The site on this target, a DUF1934 domain-containing protein from Vallitalea, posed a mixed chemical problem. Hydrophobic and aromatic side chains lay beside a cluster of acidic ones, so a binder had to cover the greasy surface without burying unpaired charges. All structures and outcomes here are model predictions, and none was tested experimentally.

Target sequence: MTKDVIVKVKGVQTDMFETDEIELVTTGKYVDKNNKVYITYVDSTIDGDKETKTTVKLEENQISILRFGAVNSHMVFEKDKTHITHYETPYGVFEINTYTKKINVETGNDYMEINVAYDLSINHMSMGVNTFTISINSAKSDRVILMDDKSVEVQNEELS

Starting minibinder: GLSILEILEILQEQLIELQEMRKSGEDTEEVRELYEELRGRYIEVKDYFSDLFYPASGRRRRSN

Modelled complex:
């Protein structure tokens, strides 16, 4: 895995009344040190004035996600366990209970995929069934971006 | 006053009640219209918590 990566986040939340989906594609950093993996990326609000930096930390039995900036949150995922964290808003601090049903991490030389399924409640109000996928791919060169343009597809192997 | 989470809980309870009315044979146009109006409000209020559901802010898509 290169230090510079492409990060894709897909999330789905389903309750009795709707299914909500989100998708983010951005650049980030990947660091593997002391048997822990750190993935960092930045996203922006719709207006673009405020940023949120996200740090995903993978340990042997636990994934933690710290978000700081426009959003301040901390999520902890450990299979078959409930973690209690707090979510700060202008309207107060909410207690978040996260029960993790499934964690799957797939890795390759230039690829990682994290899949998490969980039940979430806010001050004991259940919010439905939740999943996310974080896909991480090595960022090898600017010519990879140009390969999405048909005019340069035939020369991609020399530029990786 | 009511907190944003209490409002969300009340909307959820009302939507459940309307679903039960429709199942019990009171599936009128008026009940369906009220359900969709309250469902719209539920989604709007729930969006306040959307940053909790995912480790990202991003493009959104909704369905029933």

The binder began as two helices followed by a loop and a short strand, which paired with the target's backbone at T19 and E21.

Round 1 logged R39->K + I43->V + P55->S. Predicted affinity for the target worsened. In the binder's loop, P55 had nestled among target V9, I65, F132 and I134. Serine kept F132, touched F77 and hydrogen-bonded to Y118, but left the aliphatic residues. On the second helix, K39 retained its bond to target F17's backbone, while V43 only grazed E18. Lost hydrophobic contact was a plausible cost, and the starting design stood.

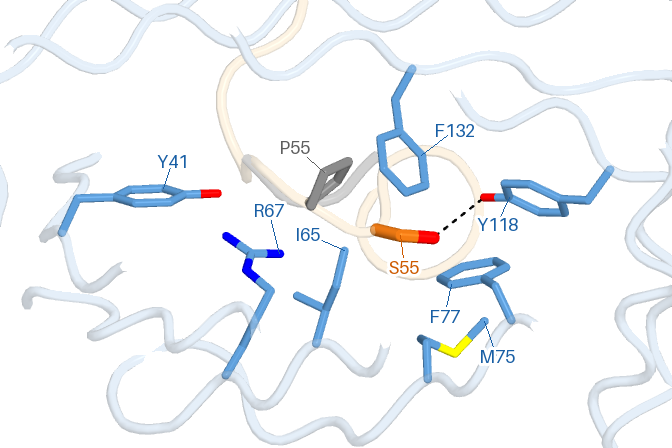
P55->S near target Y41, I65, Y118 and F132, with the old side chain gray, the new one orange and target residues blue. In every panel, a dashed line is a polar contact in that particular model; a bond that most other predictions lack is treated as absent in the text.

Following L5->N + Y54->F + S63->A in round 2, the binder was predicted to bind more tightly. Loop residue F54 gave up tyrosine's hydrogen bonds to target Q13 and D20 but still lay against G11, V12, Q13 and I22, suggesting that the ring mattered more than the hydroxyl. On the first helix, N5 kept only target F94, while binder Q12 gained a bond to target N123's backbone. A63 preserved the strand pairing. Together these became the running best.

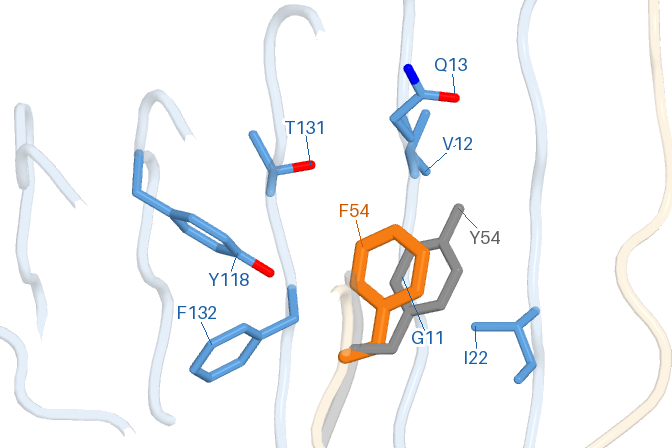
Y54->F beside target G11, V12, Q13 and I22.

With V45->W + K46->N + R62->L in place, round 3 appeared in the model to fall far below the running best. No reliable complex emerged. Binder K46 had formed salt bridges with target D15, E18 and D20, and R62 with the latter two, so neutralizing both probably left that acidic patch poorly matched. Tryptophan may also have crowded target M127, where valine had rested.

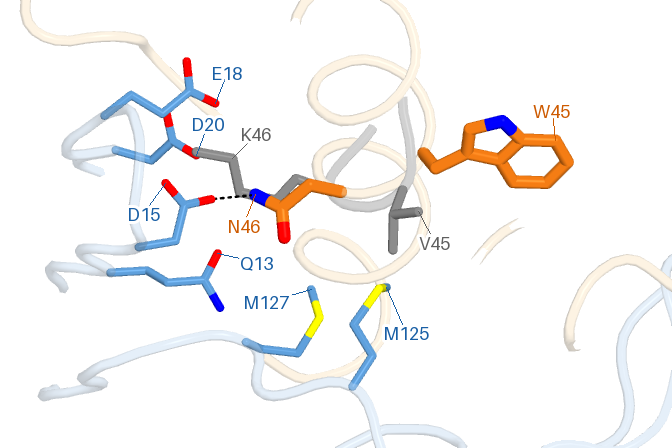
K46->N and V45->W near target D15, E18, D20 and M127.

Round 4 tried L11->Q + R39->K + D51->T, and predicted affinity dropped sharply. On the first helix, Q11 lost leucine's contact with target M125. K39 stayed against target F17 but lost arginine's salt bridge to E18, which now had binder D47's like charge nearby. T51 exchanged contact with target V71 for a backbone bond to R67. Both hydrophobic cover and charge pairing seemed to suffer.

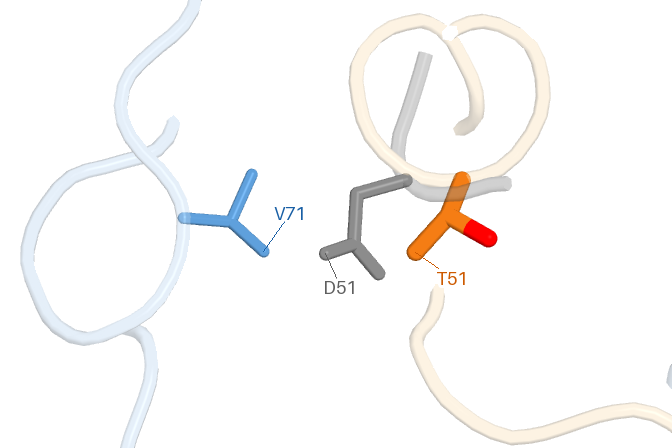
D51->T beside target V71.

After S3->M + Y35->F + A56->I in round 5, the binder was expected to bind about as tightly as the running best. Binder M3 and F35 kept their predecessors' target partners, Y91 and F17. I56 extended alanine's reach from target V9 and L24 to K10, I22 and E23, but neighboring P55 lost V9. The extra bulk brought no evident gain, and the changes were dropped.

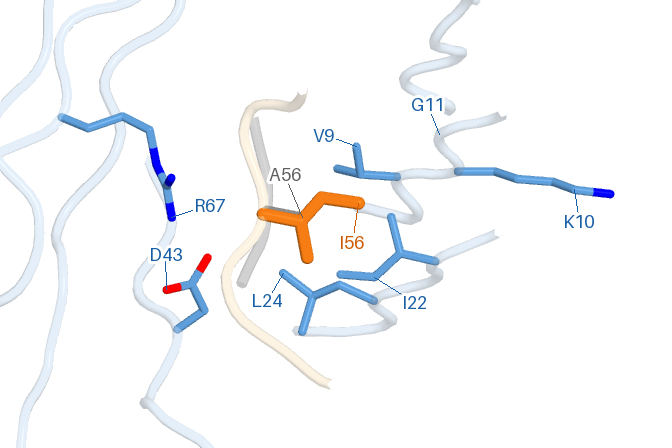
A56->I among target V9, K10, I22 and L24.

Carrying Y42->D + L52->M + R61->F, round 6's binder was predicted to underperform the running best badly, and it could not be placed with confidence. Binder Y42 had covered target D15, F17, M125 and M127, so aspartate there may have been repelled by D15. L52 had touched target Y87 and I96, and R61 had paired with E21 through its backbone. Their separate effects could not be read.

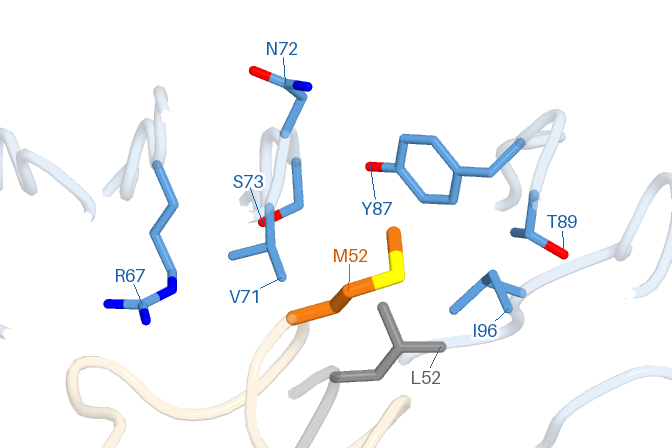
L52->M near target S73, Y87 and I96.

Round 7 logged P55->F + A56->S + A63->S. Predicted affinity was about unchanged. F55 kept the backbone bond to target Y41 and lay against I65, R67, M75, F77 and F132, so this pocket apparently accepted a larger hydrophobic ring. S56 retained target L24 but lost V9, and S63 paired with T19 as before. Nothing was carried forward.

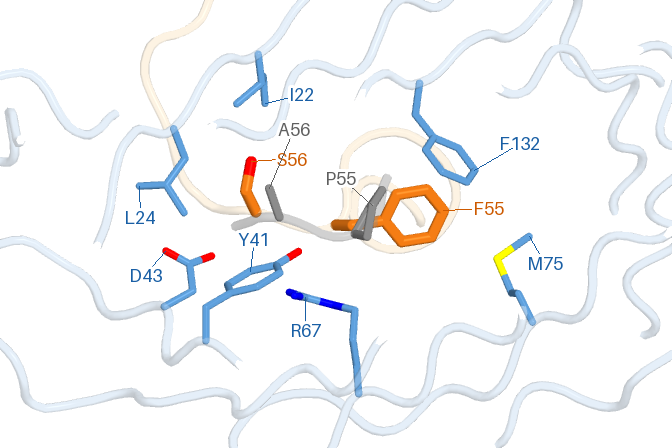
P55->F and A56->S near target L24, Y41, M75 and F132.

Following Y35->F + Y42->F + F53->N in round 8, the binder was predicted to bind far less tightly, with no dependable placement. Y35->F had been tolerated in round 5, which pointed toward the other changes. F42 lacked the hydroxyl to bond with target S126's backbone, while N53, at the end of the second helix, removed a ring that had lain against target Q13 and M127.

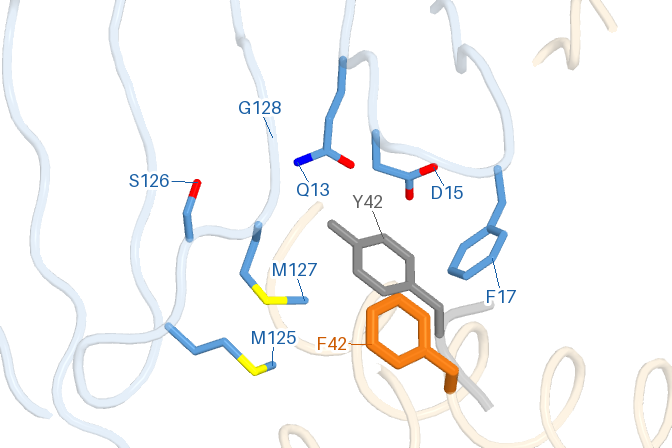
Y42->F near target D15, F17, S126 and M127.

With I4->P + R59->E + A63->S in place, round 9 appeared in the model to outbind the running best, and replaced it. P4, at the start of the first helix where proline is easily accommodated, kept isoleucine's contacts with target Y91 and F94. Loop residue E59 settled against target I46, which arginine had only brushed, and S63 kept its backbone pairing. Binder L8 and L15 gained target I122 and M125, respectively. These small shifts did not single out a cause.

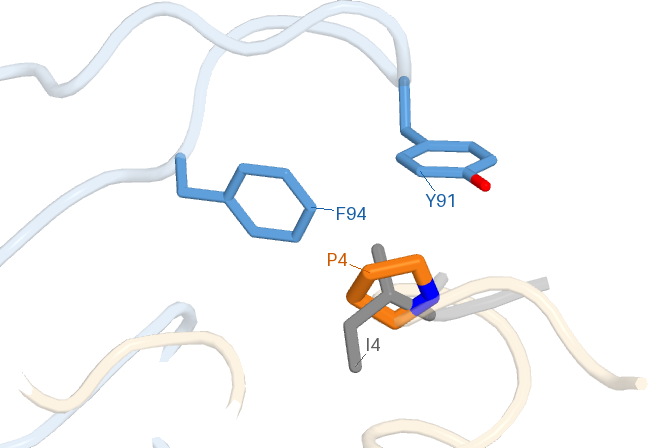
I4->P against target Y91 and F94.

Round 10 tested L15->M + F49->M + R62->L. Predicted affinity worsened greatly, and no trustworthy complex formed. Binder F49 had sat among target Y87, F94 and I122, and L15 against F17 and M125; flexible methionines may have filled those spaces less well. As in round 3, R62->L also removed a salt bridge to target D20.

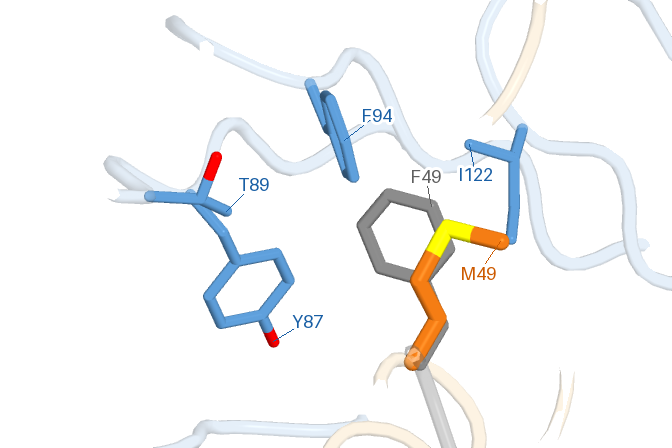
F49->M among target Y87, F94 and I122.

After L34->R + F53->L + P55->Y in round 11, the binder was expected to bind roughly as well as the running best. Binder position 34 stayed clear of the target. L53 kept target L120 and M127 but lost Q13, I122 and the backbone bond to Y118. Y55 lay against target I65 and F132 and hydrogen-bonded to Y118, perhaps compensating. The set was not kept.

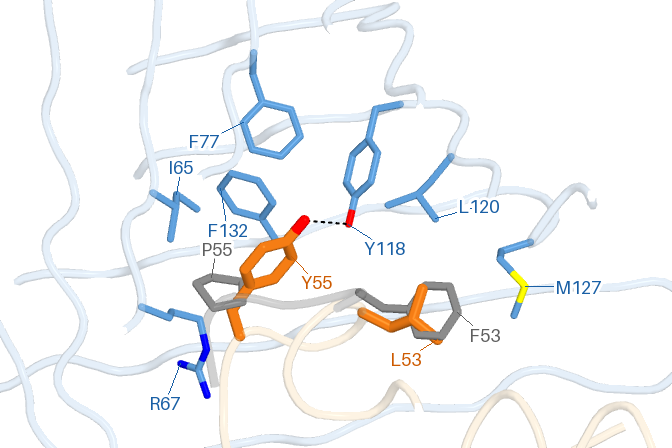
P55->Y and F53->L near target I65, Y118, L120, M127 and F132.

With R39->S + Y48->V + F53->L, round 12's binder was predicted to trail the running best by a wide margin. S39 lost both target F17 and the E18 salt bridge. V48 still touched target Y91, while L53 kept M127 and its backbone bond but left Q13, L120 and I122. Binder S3 and L8 also lost aromatic partners, suggesting that the smaller side chains loosened both helices.

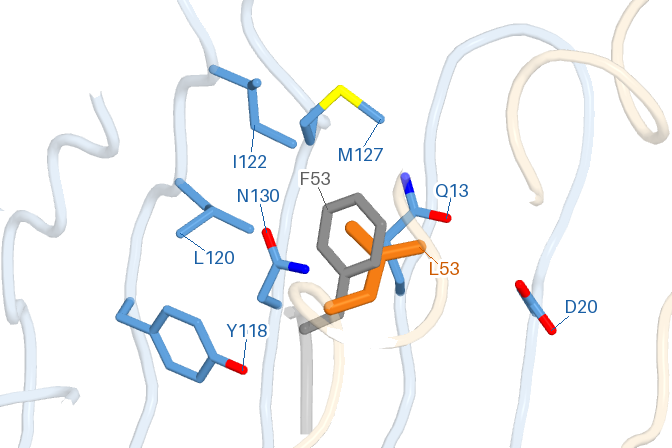
F53->L near target Q13, L120, I122 and M127.

Round 13 logged Y48->H + L52->E + A56->F. Predicted affinity fell steeply, and the binder's position was uncertain. Glutamate put a charge where leucine had met target Y87 and I96, a likely penalty. H48 offered target Y91 a smaller, more polar ring, and F56 may have overfilled a space by V9 and L24 that had accepted isoleucine.

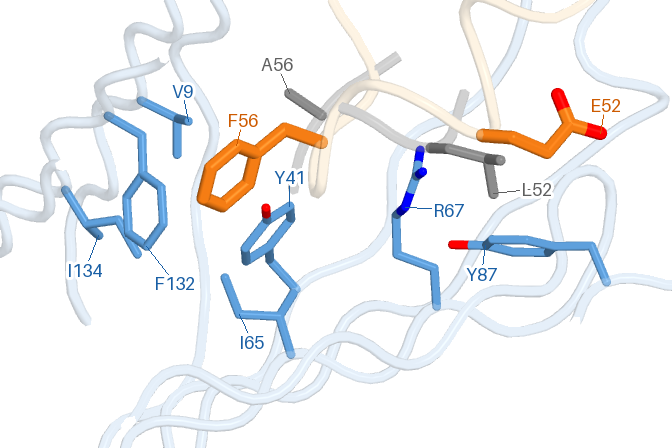
A56->F and L52->E near target V9, Y41, Y87 and F132.

Following F53->L + P55->R + S57->K in round 14, the binder was predicted to bind much more weakly, and no convincing complex was found. Besides shrinking binder residue 53, the changes brought a charge to proline's hydrophobic pocket and replaced a serine that had hydrogen-bonded to target D43 and R67. Two new positive charges near R67 were plausibly unfavorable.

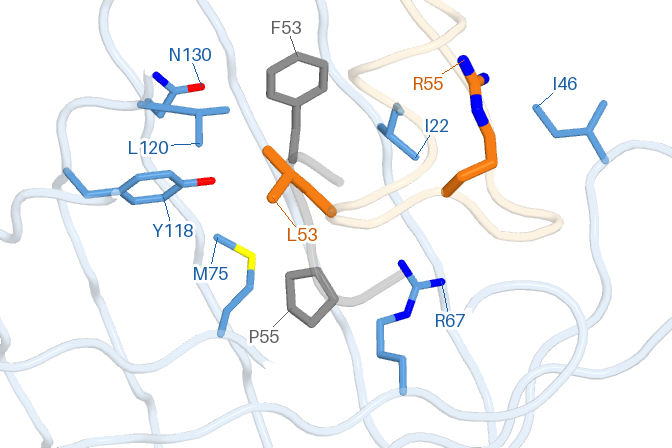
F53->L and P55->R near target R67, M75, Y118 and L120.

With Y48->K + L52->I + F53->L in place, round 15 appeared in the model to lag far behind the running best. K48 lost target Y91, and L53 held only M127, although I52 kept Y87 and I96 and added I122. The binder's N-terminal end also lost contacts with target Y91 and F94. Removing both rings may have undermined this aromatic edge of the interface.

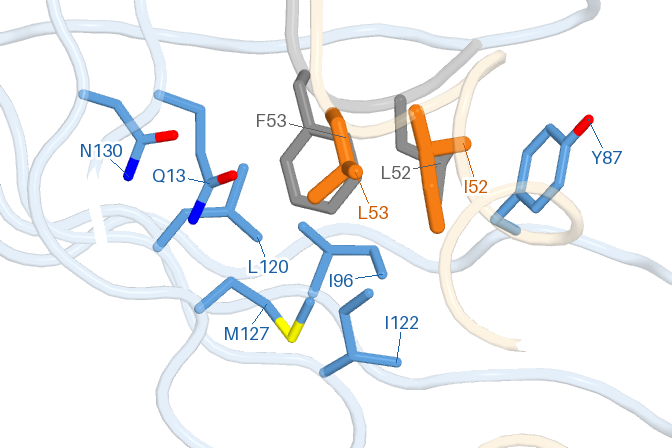
F53->L and L52->I among target Y87, I96, I122 and M127.

Round 16 tried N5->L + Q12->M + R39->N, and predicted affinity worsened markedly. L5 spread across target F94, I122, N123 and M125, and M12 touched F17 and M125. However, glutamine's bonds to the backbone of target N123 and H124 vanished, N39 lost the E18 salt bridge, and binder P4 and L8 left target F94. The new greasy contacts apparently could not make up for these losses.

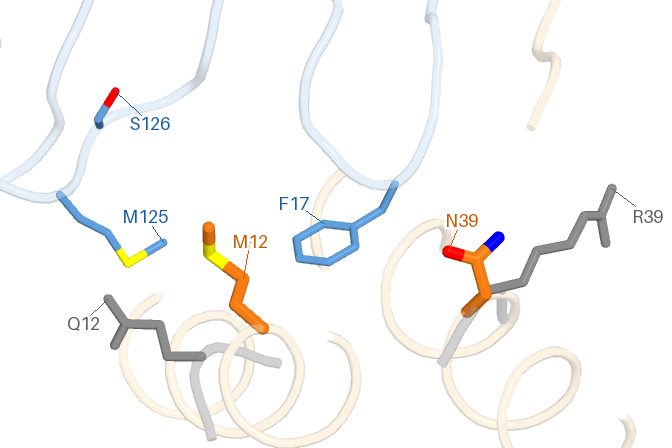
Q12->M and R39->N near target F17, M125 and S126, with the old binder laid onto the new pose.

After Y42->N + V45->I + L52->M in round 17, the binder was predicted to bind more tightly, and became the running best. N42 stayed against target F17 and hydrogen-bonded to D15, a donor role unavailable to the aspartate and phenylalanine tried earlier. I45 kept target M127, M52 traded I96 for S73 while holding Y87, and binder K46 gained Q13 and M127. No change was isolated, but L52->M now seemed unlikely to explain round 6 alone.

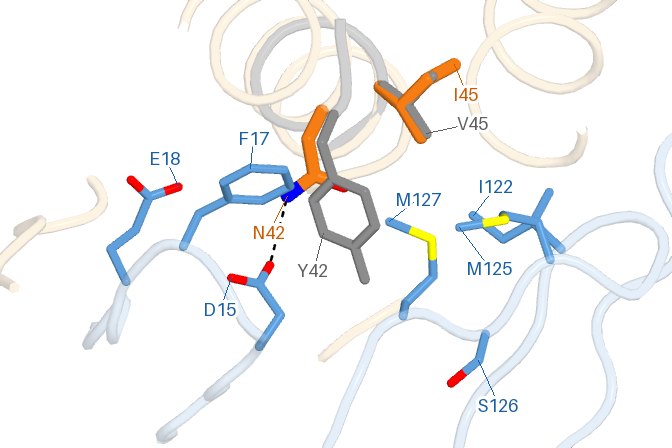
Y42->N and V45->I near target D15, F17 and M127.

Carrying N5->S + L8->Q + F53->K, round 18's binder was predicted to underperform the running best severely. K53 bonded to target Q13 and formed a salt bridge with D20, but left L120 and M127, while binder K46 lost its bridges to E18 and D20. Q8 gained a bond to target I122's backbone but lost F94, which S5 only skimmed. The new polar bonds seemed a poor exchange for hydrophobic cover.

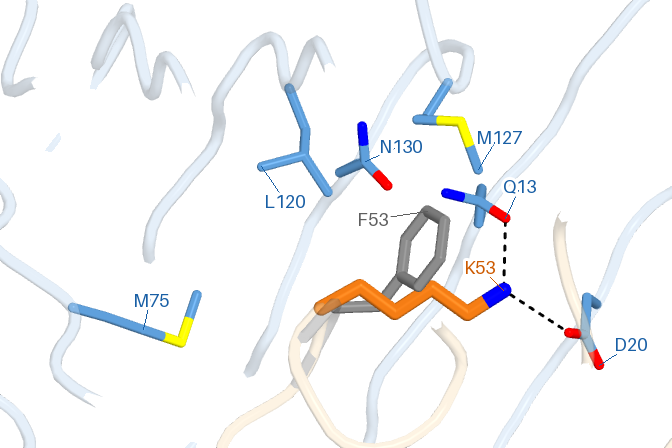
F53->K near target Q13, D20, L120 and M127.

The best design was that of round 17, carrying I4->P + L5->N + Y42->N + V45->I + L52->M + Y54->F + R59->E. It had a confidently modelled interface and was predicted to bind far better than the start.

Final minibinder: GLSPNEILEILQEQLIELQEMRKSGEDTEEVRELYEELRGRNIEIKDYFSDMFFPASGERRRSN

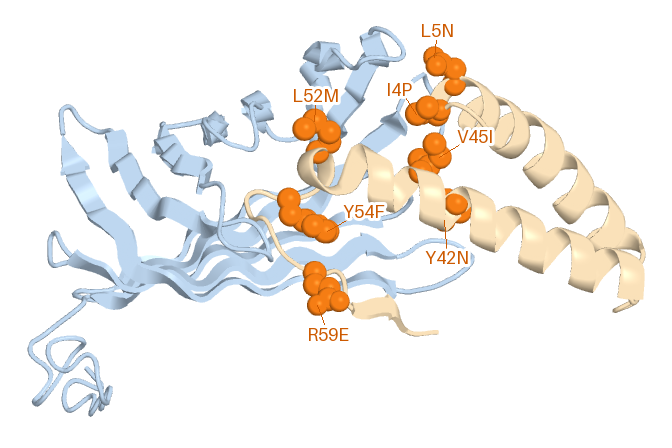
The final complex, with the target pale blue, the binder pale orange and side chains that differ from the start as orange spheres.

Since changes always came in groups, lessons about single positions remained inferences. The predictions favored a hydrophobic core: binder Y48 and F49 against the target's Y87, Y91 and F94 patch, F53 over L120 and M127, and F54 against G11, V12 and I22. Leucine or methionine suited binder position 52, and the first helix's leucines covered target F94, M125 and F17. Position 55 accepted proline or an aromatic ring, and position 56 tolerated alanine, serine or isoleucine.

Around that core, the predictions favored binder R39, K46 and R62 facing target D15, E18 and D20, with neutral hydrogen-bonding side chains at 12, 42 and 57 and the strand pairing intact. They disfavored sets that put charge at 52, 53 or 55, replaced Y48 or R39, or neutralized K46 or R62. Shrinking F53 was tolerated only in the set containing Y55, and added contacts alone did not reliably improve predicted binding.